# Design review: an antibody Fv against a helix-turn-helix protein

The starting design is an antibody Fv that sits across helices and adjoining loops of a helix-turn-helix domain-containing protein from Bacilli.

Target: MTVNVPIEFNQEIIEELVQLTKQRIEEEESKQSKAKELPPYPTRKQLKQQLKIGDTRLNNWIDHGLKVIPFGKETRFDREDVKQFLDSLKI

Starting design: VH: QVQLVQSGAEVKKPGSSVKVSCKASGGTSNNIIISWVRQAPGQGLEYLGWINPGRDVTKYNEKFKGRVTITADKSTSTAYMELSSLRSEDTAVYYCARGRLEYYLPIIKMYWGQGTMVTVSS VL: DVVMTQSPLSLPVTLGQPASISCRSSQSLLDDEGNTYLYWFQQRPGQSPRRLIYKASERASGVPDRFSGSGSGTDFTLKISRVEAEDVGVYYCMQGYEAPYTFGQGTKLEIK

A model of the two together, with the target as the first chain:
């Protein structure tokens, strides 16, 4: 089921997603890029920094199905799960 | 455009269960949240939990976890809240409220149902 | 849990005069994206609540201009510039920052 979301309310996250996607495409030669790529299992901090999101938004994504990996006291993510979750938000 | 219609008032005995329904006339989607809130007579509002029917995920207020179950039937656009092991202090008006998940905001609008009075008495 | 404290709990106001309701949270409702998760609801006598203000200061659709919200962090205010008879009811603030979402105690606005 697809629901249209008003563009003005989603523009910032859409721009972040486009930026992340462009960065990944440009990094088909990503063997050269060392500072901008998400590691395979980012921490909350790394994910927030790369996607330019805050804690409330990330907690909301987790509550709505973004998978997490418990690592003792910290939380990790699989970057492929993050991509899949963000793809599910597309309108 | 959106209306939430709740099931009718109920009178229950202590120890029993109640299941309140909430039909969303505008349908549900991946970004729609149905929340449940109650209000005891003469008192304020208390959050119970929510469901996102499109993603089939729920979240409960831990105060009620173990006694409250929130579910949804996407085919009928209806959400349900069931409260078990009823006590007299569970006497309240139970509201459902529809919100929308945004990329940036977990809740930006909240449309409320008409409320369902649940009375728990011997 | 985030505790939401409203004052006053009872607010008699002369028709046509301004009213001001305070809401304080036990922790900041401002996230590291600059969003503030504070909401105001109005409950008229015998009715279900209705939305008034979201994100501390944004009026919901259909809410008259005389309602305004302000504040940041932990201190928030709902103002009604000119109270009308239809404004009688109970006003609640709610935080949407951290589950479980919590409400203030309510402020009963009455015409004196």
């Amino acid at each position: 089921m697809t629901v249209n979301v008003p563009i003005e309310f989603n523009q910032e996250i859409i721009e972040e997603l486009v930026q992340l996607t462009k960065q990944r495409i440009e990094e088909e030669e990503s063997k050269q890029s060392k500072a901008k790529e998400l590691p395979p299992y980012p921490t909350r901090k790394q994910l927030k920094q790369q996607l330019k999101i805050g804690d409330t938004r990330l907690n909301n994504w987790i509550d709505h199905g973004l998978k997490v990996i418990p690592f003792g006291k910290e939380t990790r993510f699989d970057r492929e799960d993050v991509k899949q979750f963000l793809d599910s938000l597309k309108i | 455009q959106v209306q939430l219609v709740q099931s009718g008032a109920e009178v229950k005995k202590p120890g029993s269960s109640v299941k309140v329904s909430c039909k969303a006339s505008g349908g549900t989607s991946n970004n729609i949240i149905i929340s449940w809130v109650r209000q005891a007579p003469g008192q304020g509002l208390e959050y119970l939990g929510w469901i996102n029917p499109g993603r089939d995920v729920t979240k409960y207020n831990e105060k009620f976890k173990g006694r409250v179950t929130i579910t949804a039937d996407k085919s009928t656009s209806t959400a349900y809240m069931e409260l078990s092991s009823l006590r007299s202090e569970d006497t309240a008006v139970y509201y459902c409220a529809r919100g929308r998940l945004e990329y940036y905001l977990p809740i930006i609008k909240m449309y409320w149902g008409q409320g369902t009075m649940v009375t728990v008495s011997s | 849990d985030v505790v939401m404290t409203q004052s006053p709990l009872s607010l008699p106001v002369t028709l046509g005069q301004p009213a001001s309701i305070s809401c304080r949270s036990s922790q900041s409702l401002l996230d590291d994206e600059g969003n503030t998760y504070l909401y105001w609801f109005q409950q008229r006598p015998g009715q279900s609540p209705r939305r008034l203000i979201y994100k501390a200061s944004e009026r919901a659709s259909g809410v008259p201009d005389r309602f305004s919200g302000s504040g940041s962090g932990t201190d928030f205010t709902l103002k009604i510039s000119r109270v009308e008879a239809e404004d009688v009811g109970v006003y609640y603030c709610m935080q949407g920052y951290e589950a479980p979402y919590t409400f203030g105690q309510g402020t009963k606005l009455e015409i004196k």

Binder residues are marked HC (heavy chain) or LC (light chain), unmarked residues are the target's, and numbering is sequential along each chain. Structures and binding changes alike reflect a model's assessment of each variant, not measurements.

HC CDR2 gathers around Asp63 and His64, while HC CDR3 reaches Arg57, Asn60, His64 and Leu89. LC CDR1 covers Ile53 through Arg57. Each design builds on the best so far, called the reference.

## The heavy-chain loops and their light-chain neighbors

HC Y103W + LC D31L replaces residues resting on Leu89 and Thr56, respectively. Put simply, the pair is predicted to loosen binding. No reliable pose emerges to show why.

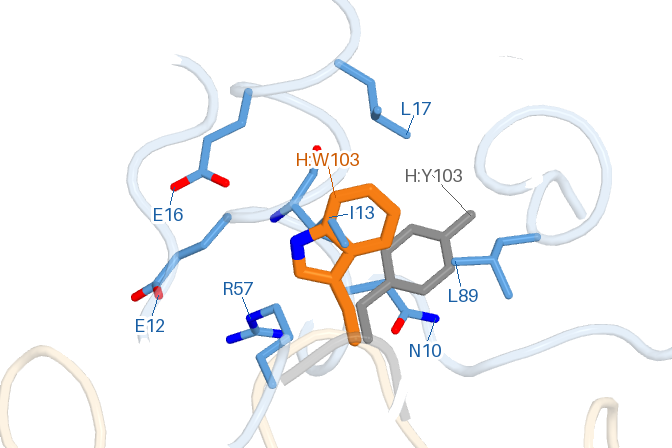
HC Y103W overlaid near Arg57 and Leu89, with the old side chain gray, the new orange and target residues blue. The close-ups each come from a single predicted structure, whose polar contacts are dashed; only those that persist from model to model count as bonds in the text.

HC R55N+K59R+R100S alters an arginine touching His64 and Ser88, a lysine salt-bridged to Asp63, and an arginine without steady contact. This binder is expected to underperform the reference. Its placement is uncertain, leaving the cause open.

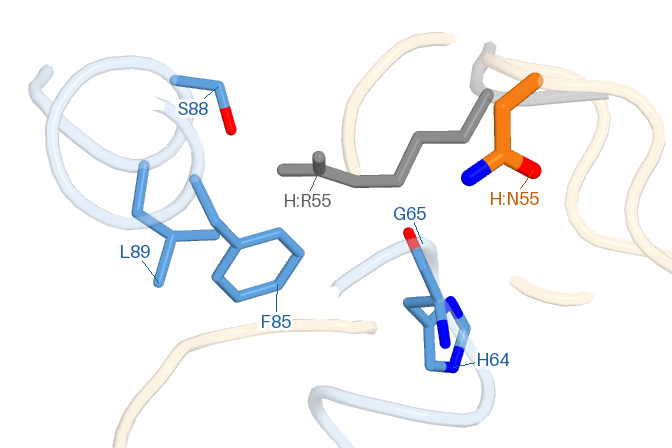
HC R55N overlaid near His64, Gly65 and Ser88.

HC R55N+P106Y pairs the same arginine mutation with replacement of a proline lying against Asn60. The combination is modelled as unfavorable for binding. There is no dependable pose, though the shared HC R55N is a plausible contributor.

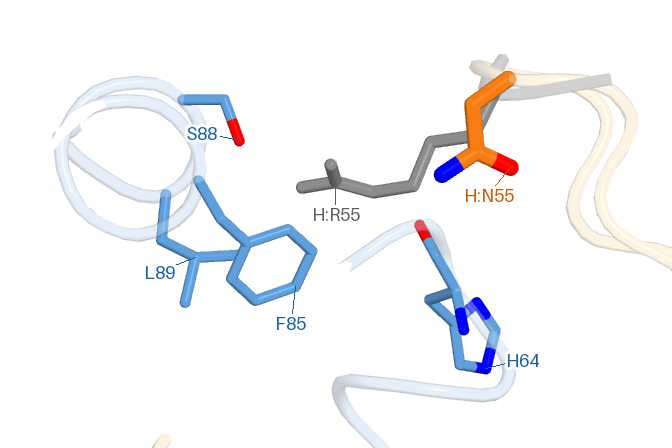
HC R55N overlaid near His64, Phe85 and Leu89.

HC V57S+M110Q changes a valine against His64 and a methionine without steady contact. In this variant, predicted recognition improves, making it the reference. The serine only grazes the target and the glutamine makes no lasting contact, but the pose shifts. HC Trp50, HC Asn52 and HC Arg55 now hydrogen-bond to the backbone of Asp63, His64 and Gly65, which may outweigh lost side-chain bonds to His64 and Ser88.

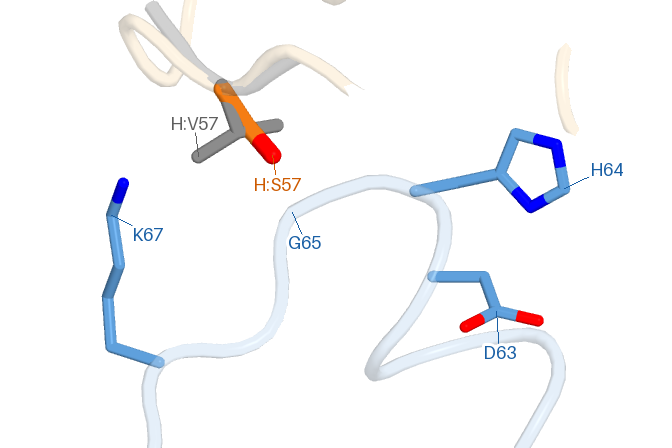
HC V57S beside Asp63, His64, Gly65 and Lys67.

HC Y103E + LC E33Y + LC Y97H replaces a tyrosine against Trp61 and Leu89, a glutamate salt-bridged to Arg57, and a tyrosine on Thr56. Introduced together, they severely compromise predicted affinity. The pose is unresolved, but losing both hydrophobic packing and a charge pair could explain it.

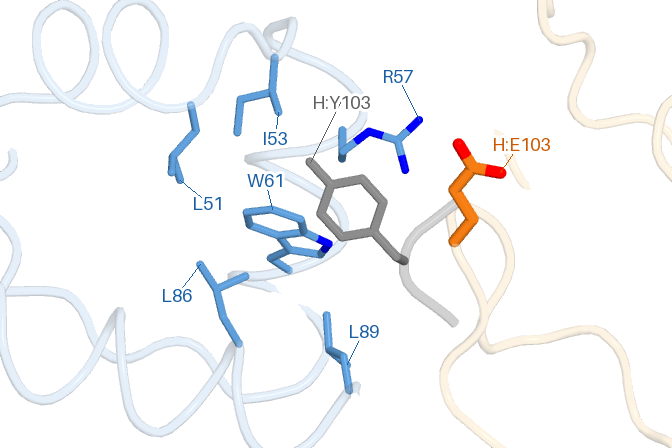
HC Y103E overlaid near Trp61, Leu86 and Leu89.

## Around His64 and the Gly54 loop

HC N52F+S57V+K109L changes an asparagine bonded to the His64 backbone, the serine grazing that region, and a lysine without steady contact. The set tightens modelled binding and becomes the reference. HC Phe52 and HC Val57 both lie against His64, while HC Leu109 stays unengaged. In the shifted pose, HC Tyr103 leaves Leu89 for Leu86 and the Leu51 backbone. Nonpolar cover for the histidine ring may compensate for the hydrogen bond and salt bridge lost at Asp63.

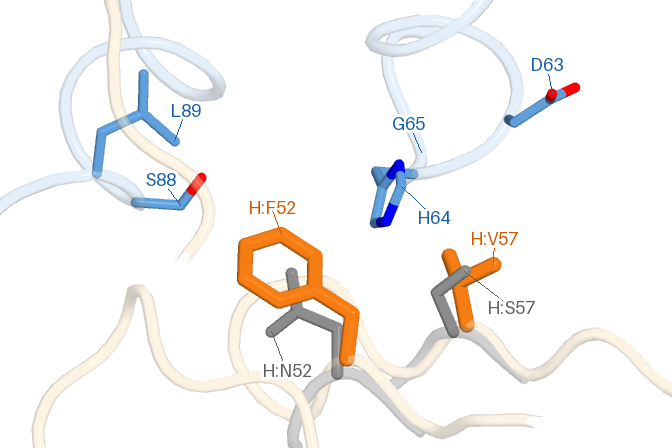
HC N52F+S57V around Asp63, His64 and Gly65.

HC R98L + LC D32K replaces an arginine paired with Glu16 and an aspartate that touches Gly54 and bonds to the Asp55 backbone. This binder is predicted to fall behind the reference. Neither new residue holds a contact, so relieving the like-charge approach to Asp55 apparently does not repay the losses.

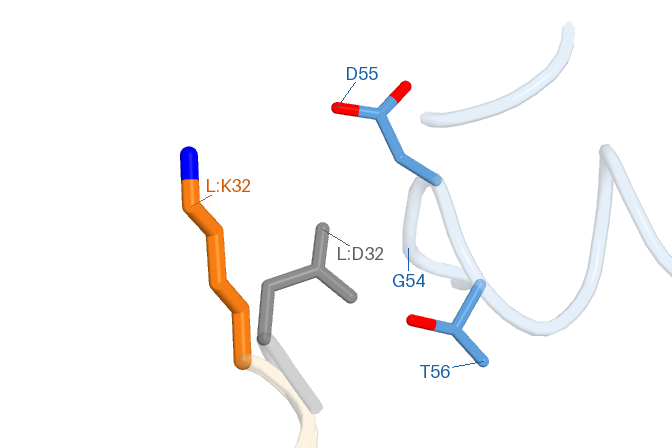
LC D32K beside Gly54, Asp55 and Thr56.

HC L101S+Y104I changes a leucine nestled among His64, Phe85 and Leu89, and a tyrosine on Glu26. The pair is computed to be strongly unfavorable. Both replacements merely brush the target, and the pose shifts, taking HC Tyr103 off Leu51, Trp61 and Leu86. Serine is probably too small and polar for the leucine's site.

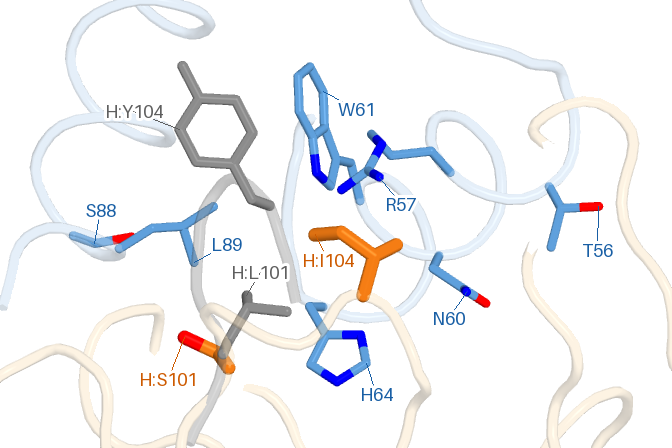
HC L101S+Y104I near Arg57, His64 and Leu89.

HC I33T + LC A99N alters an isoleucine against His64 and an alanine without steady contact. Predicted recognition improves, and this design becomes the reference. The threonine skims His64 and the asparagine skims Asp63. The benefit may be indirect, since HC Trp50 regains its packing against Asp63 and HC Lys59 its salt bridge.

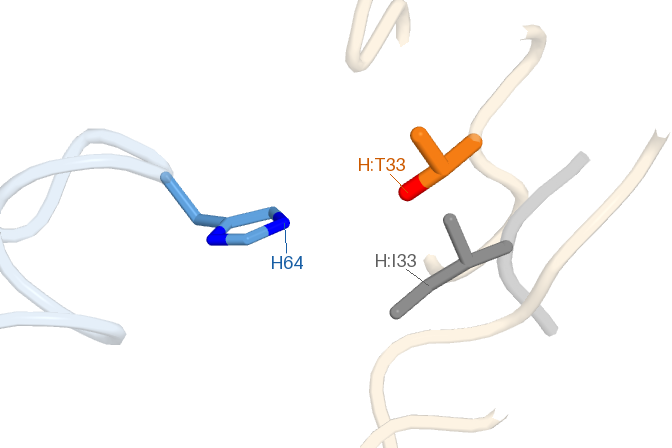
HC I33T beside His64.

## The charge pairs and the Phe85 surface

HC K59R + LC E33Y changes the salt-bridge partners of Asp63 and Arg57. Together they give a much lower computed affinity. HC Arg59 keeps its bridge, whereas LC Tyr33 bonds to the Lys52 and Ile53 backbone, giving up the Arg57 bridge and Gly54 hydrogen bond. Losing the glutamate therefore seems the likelier cause.

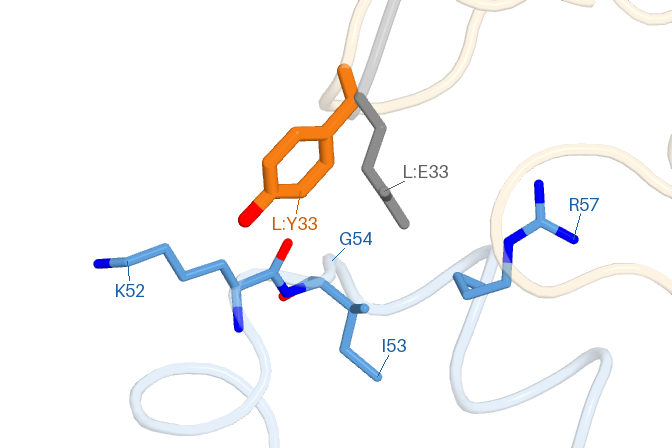
LC E33Y near Lys52, Ile53, Gly54 and Arg57.

HC L101W+L105E enlarges the leucine against His64, Phe85 and Leu89 and puts a charge at a position without steady contact. In short, the binder is predicted to hold far less tightly. It cannot be placed reliably, though tryptophan may overfill a site that leucine fits.

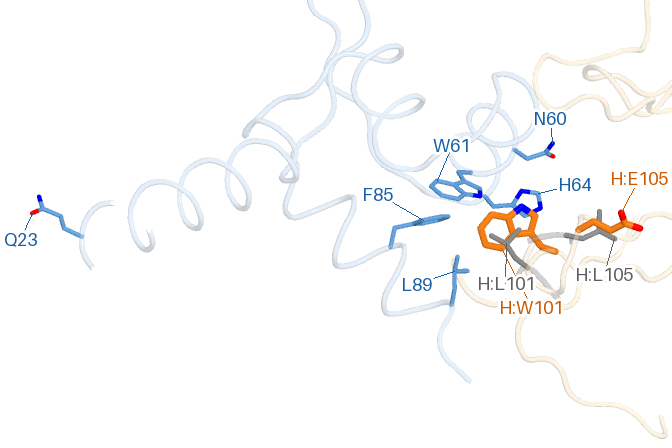
HC L101W+L105E near His64, Phe85 and Leu89.

HC N30H+R55H+K59Y replaces an asparagine grazing Ser88, an arginine engaging Gly65, Phe85 and Asp81, and the lysine paired with Asp63. This binder is expected to trail the reference badly. No trustworthy pose results, but removing positive partners for both aspartates is a plausible cause.

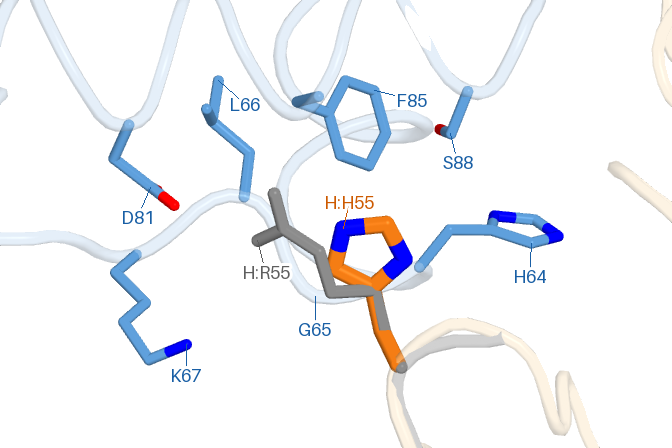
HC R55H overlaid near Gly65, Asp81 and Phe85.

HC F52R+Y104L changes the phenylalanine on His64 and a tyrosine now lightly touching Glu27 and Arg57. The pair is highly unfavorable for predicted binding. HC Arg52 hydrogen-bonds to His64 and Ser88, and the HC Leu104 backbone to Arg57, yet HC Arg55 loses its Asp81 bridge and Gly65 packing. The added positive charge may displace that neighbor.

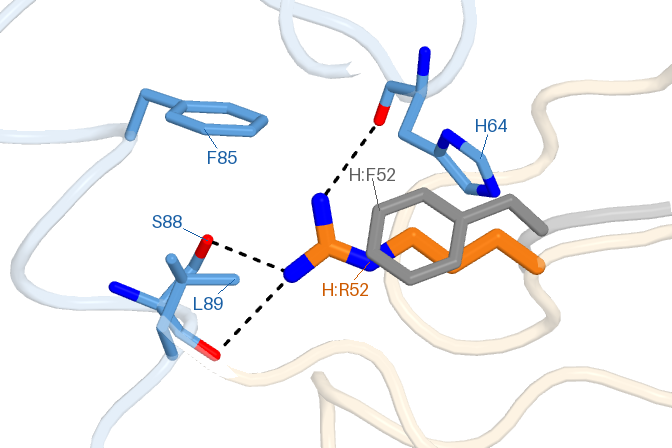
HC F52R beside His64, Phe85 and Ser88.

## HC CDR3 along Arg57 and Trp61

HC E102D + HC Y104F + LC D32P alters light contacts with Leu89, Glu27 and Arg57, plus the aspartate bonded to the Asp55 backbone. Modelled recognition is far poorer than in the reference. The HC replacements remain peripheral, LC Pro32 only brushes Thr56, and LC Glu33 loses its packing against Arg57. Proline may disturb the light chain's hold on this segment.

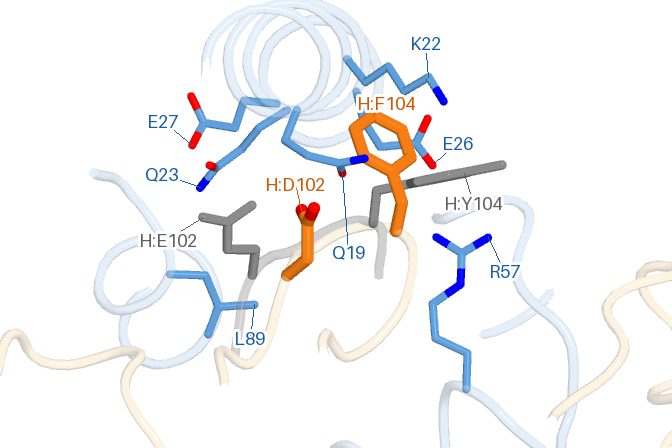
HC E102D+Y104F near Gln23, Arg57 and Leu89.

HC Y103P + LC Y37F replaces a tyrosine that bonds to the Leu51 backbone and lies against Trp61 and Leu86, and another on Thr56. With these mutations, predicted affinity is compromised. LC Phe37 still meets Thr56, while HC Pro103 touches Leu89 and retains a backbone bond to Arg57. The lost reach to Leu51, Trp61 and Leu86 probably matters most.

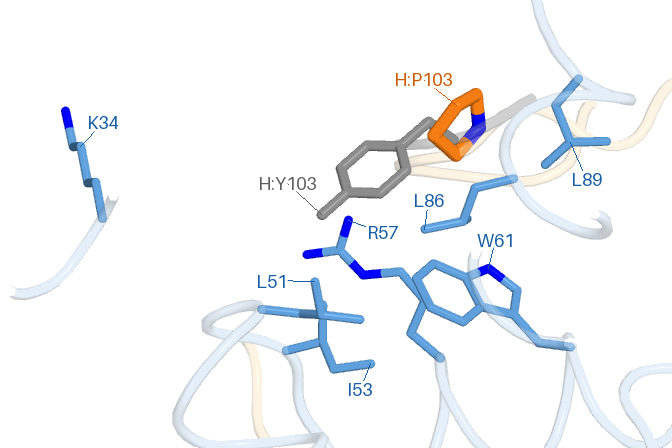
HC Y103P near Leu51, Trp61, Leu86 and Leu89.

HC N30D + HC Y103F + LC Y97D removes that HC tyrosine's hydroxyl and changes residues skimming Ser88 and Thr56. Put simply, the modelled grip weakens. The pose shifts and both aspartates stay marginal. HC Phe103 keeps the aromatic packing but cannot bond to Leu51, suggesting that the hydroxyl contributes.

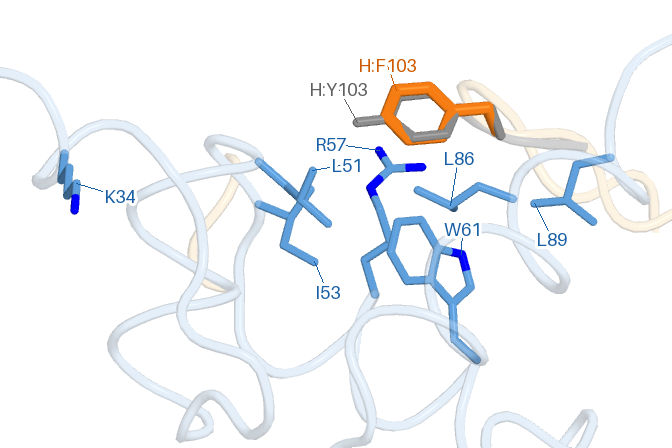
HC Y103F near Leu51, Trp61 and Leu86.

HC F52G+Y103A+P106Q removes the ring on His64 and the ring against Trp61 and Leu86, and replaces a proline grazing Asn60. This binder is predicted to fall far short of the reference. In a shifted pose, HC Gln106 bonds to Asn60 and the HC Ala103 backbone to Trp61, but HC Gly52 is unengaged and HC Arg55 leaves Gly65 and Asp81. The new polar contacts apparently cannot replace what is lost.

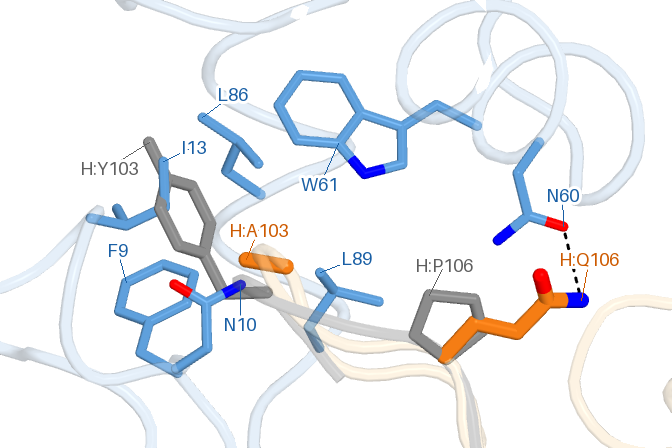
HC Y103A+P106Q near Asn60, Trp61 and Leu86.

HC R55N+Y103F changes the arginine engaging Gly65, Asp81 and Phe85 and the tyrosine bonded to Leu51. The pair is computed to be very unfavorable. The pose shifts, HC Asn55 reaches only the His64 backbone, and HC Phe103 again lacks the Leu51 bond. The drop exceeds that of the other HC Y103F design, which points to the arginine without isolating it.

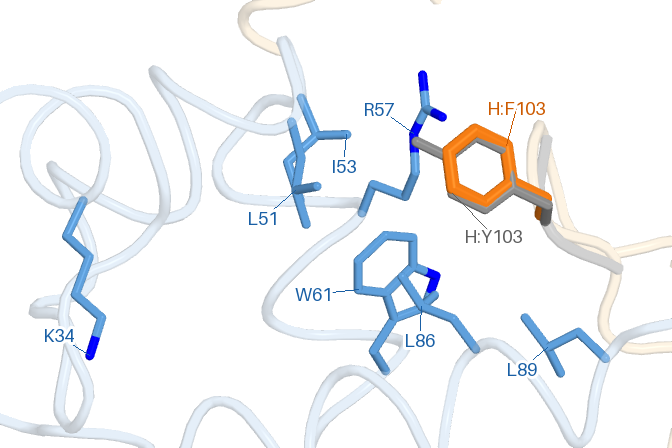
HC Y103F among Leu51, Arg57, Trp61 and Leu86.

## The whole interface

The best design carries HC I33T+N52F+K109L+M110Q and LC A99N, with HC Val57 as at the start. Its interface is confidently modelled, and its predicted binding is far better than the starting design's.

Final design: VH: QVQLVQSGAEVKKPGSSVKVSCKASGGTSNNITISWVRQAPGQGLEYLGWIFPGRDVTKYNEKFKGRVTITADKSTSTAYMELSSLRSEDTAVYYCARGRLEYYLPIILQYWGQGTMVTVSS VL: DVVMTQSPLSLPVTLGQPASISCRSSQSLLDDEGNTYLYWFQQRPGQSPRRLIYKASERASGVPDRFSGSGSGTDFTLKISRVEAEDVGVYYCMQGYENPYTFGQGTKLEIK

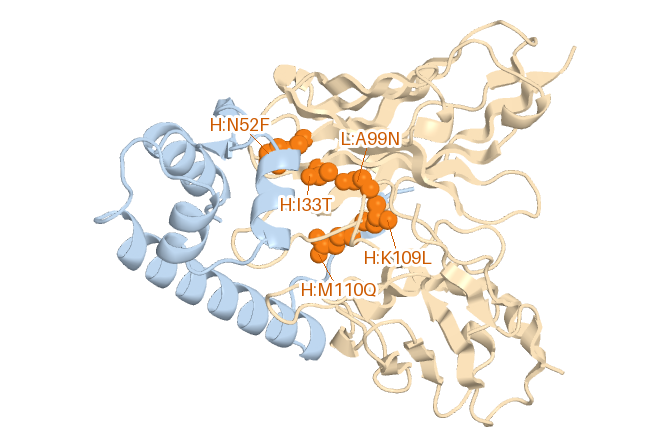
The final complex, with the target pale blue, the binder pale orange and side chains that differ from the start as orange spheres.

Because every design combines mutations, preferences at single positions are inferences. The predictions favor aromatic and aliphatic cover for His64 from HC Trp50, HC Phe52 and HC Val57, with the medium-sized HC Leu101 also reaching Phe85 and Leu89. They favor HC Tyr103, whose ring meets Trp61 and Leu86 while its hydroxyl bonds to the Leu51 backbone.

Around this core, they favor the charge pairs of HC Arg55 with Asp81, HC Lys59 with Asp63, and LC Glu33 with Arg57. LC Asp32 holds the Asp55 backbone, and LC Asp31 and LC Tyr37 rest against Thr56. The predictions argue against neutralizing those charge pairs, markedly resizing HC Leu101, putting lysine or proline in place of LC Asp32, or trading the core's aromatic rings for extra hydrogen bonds.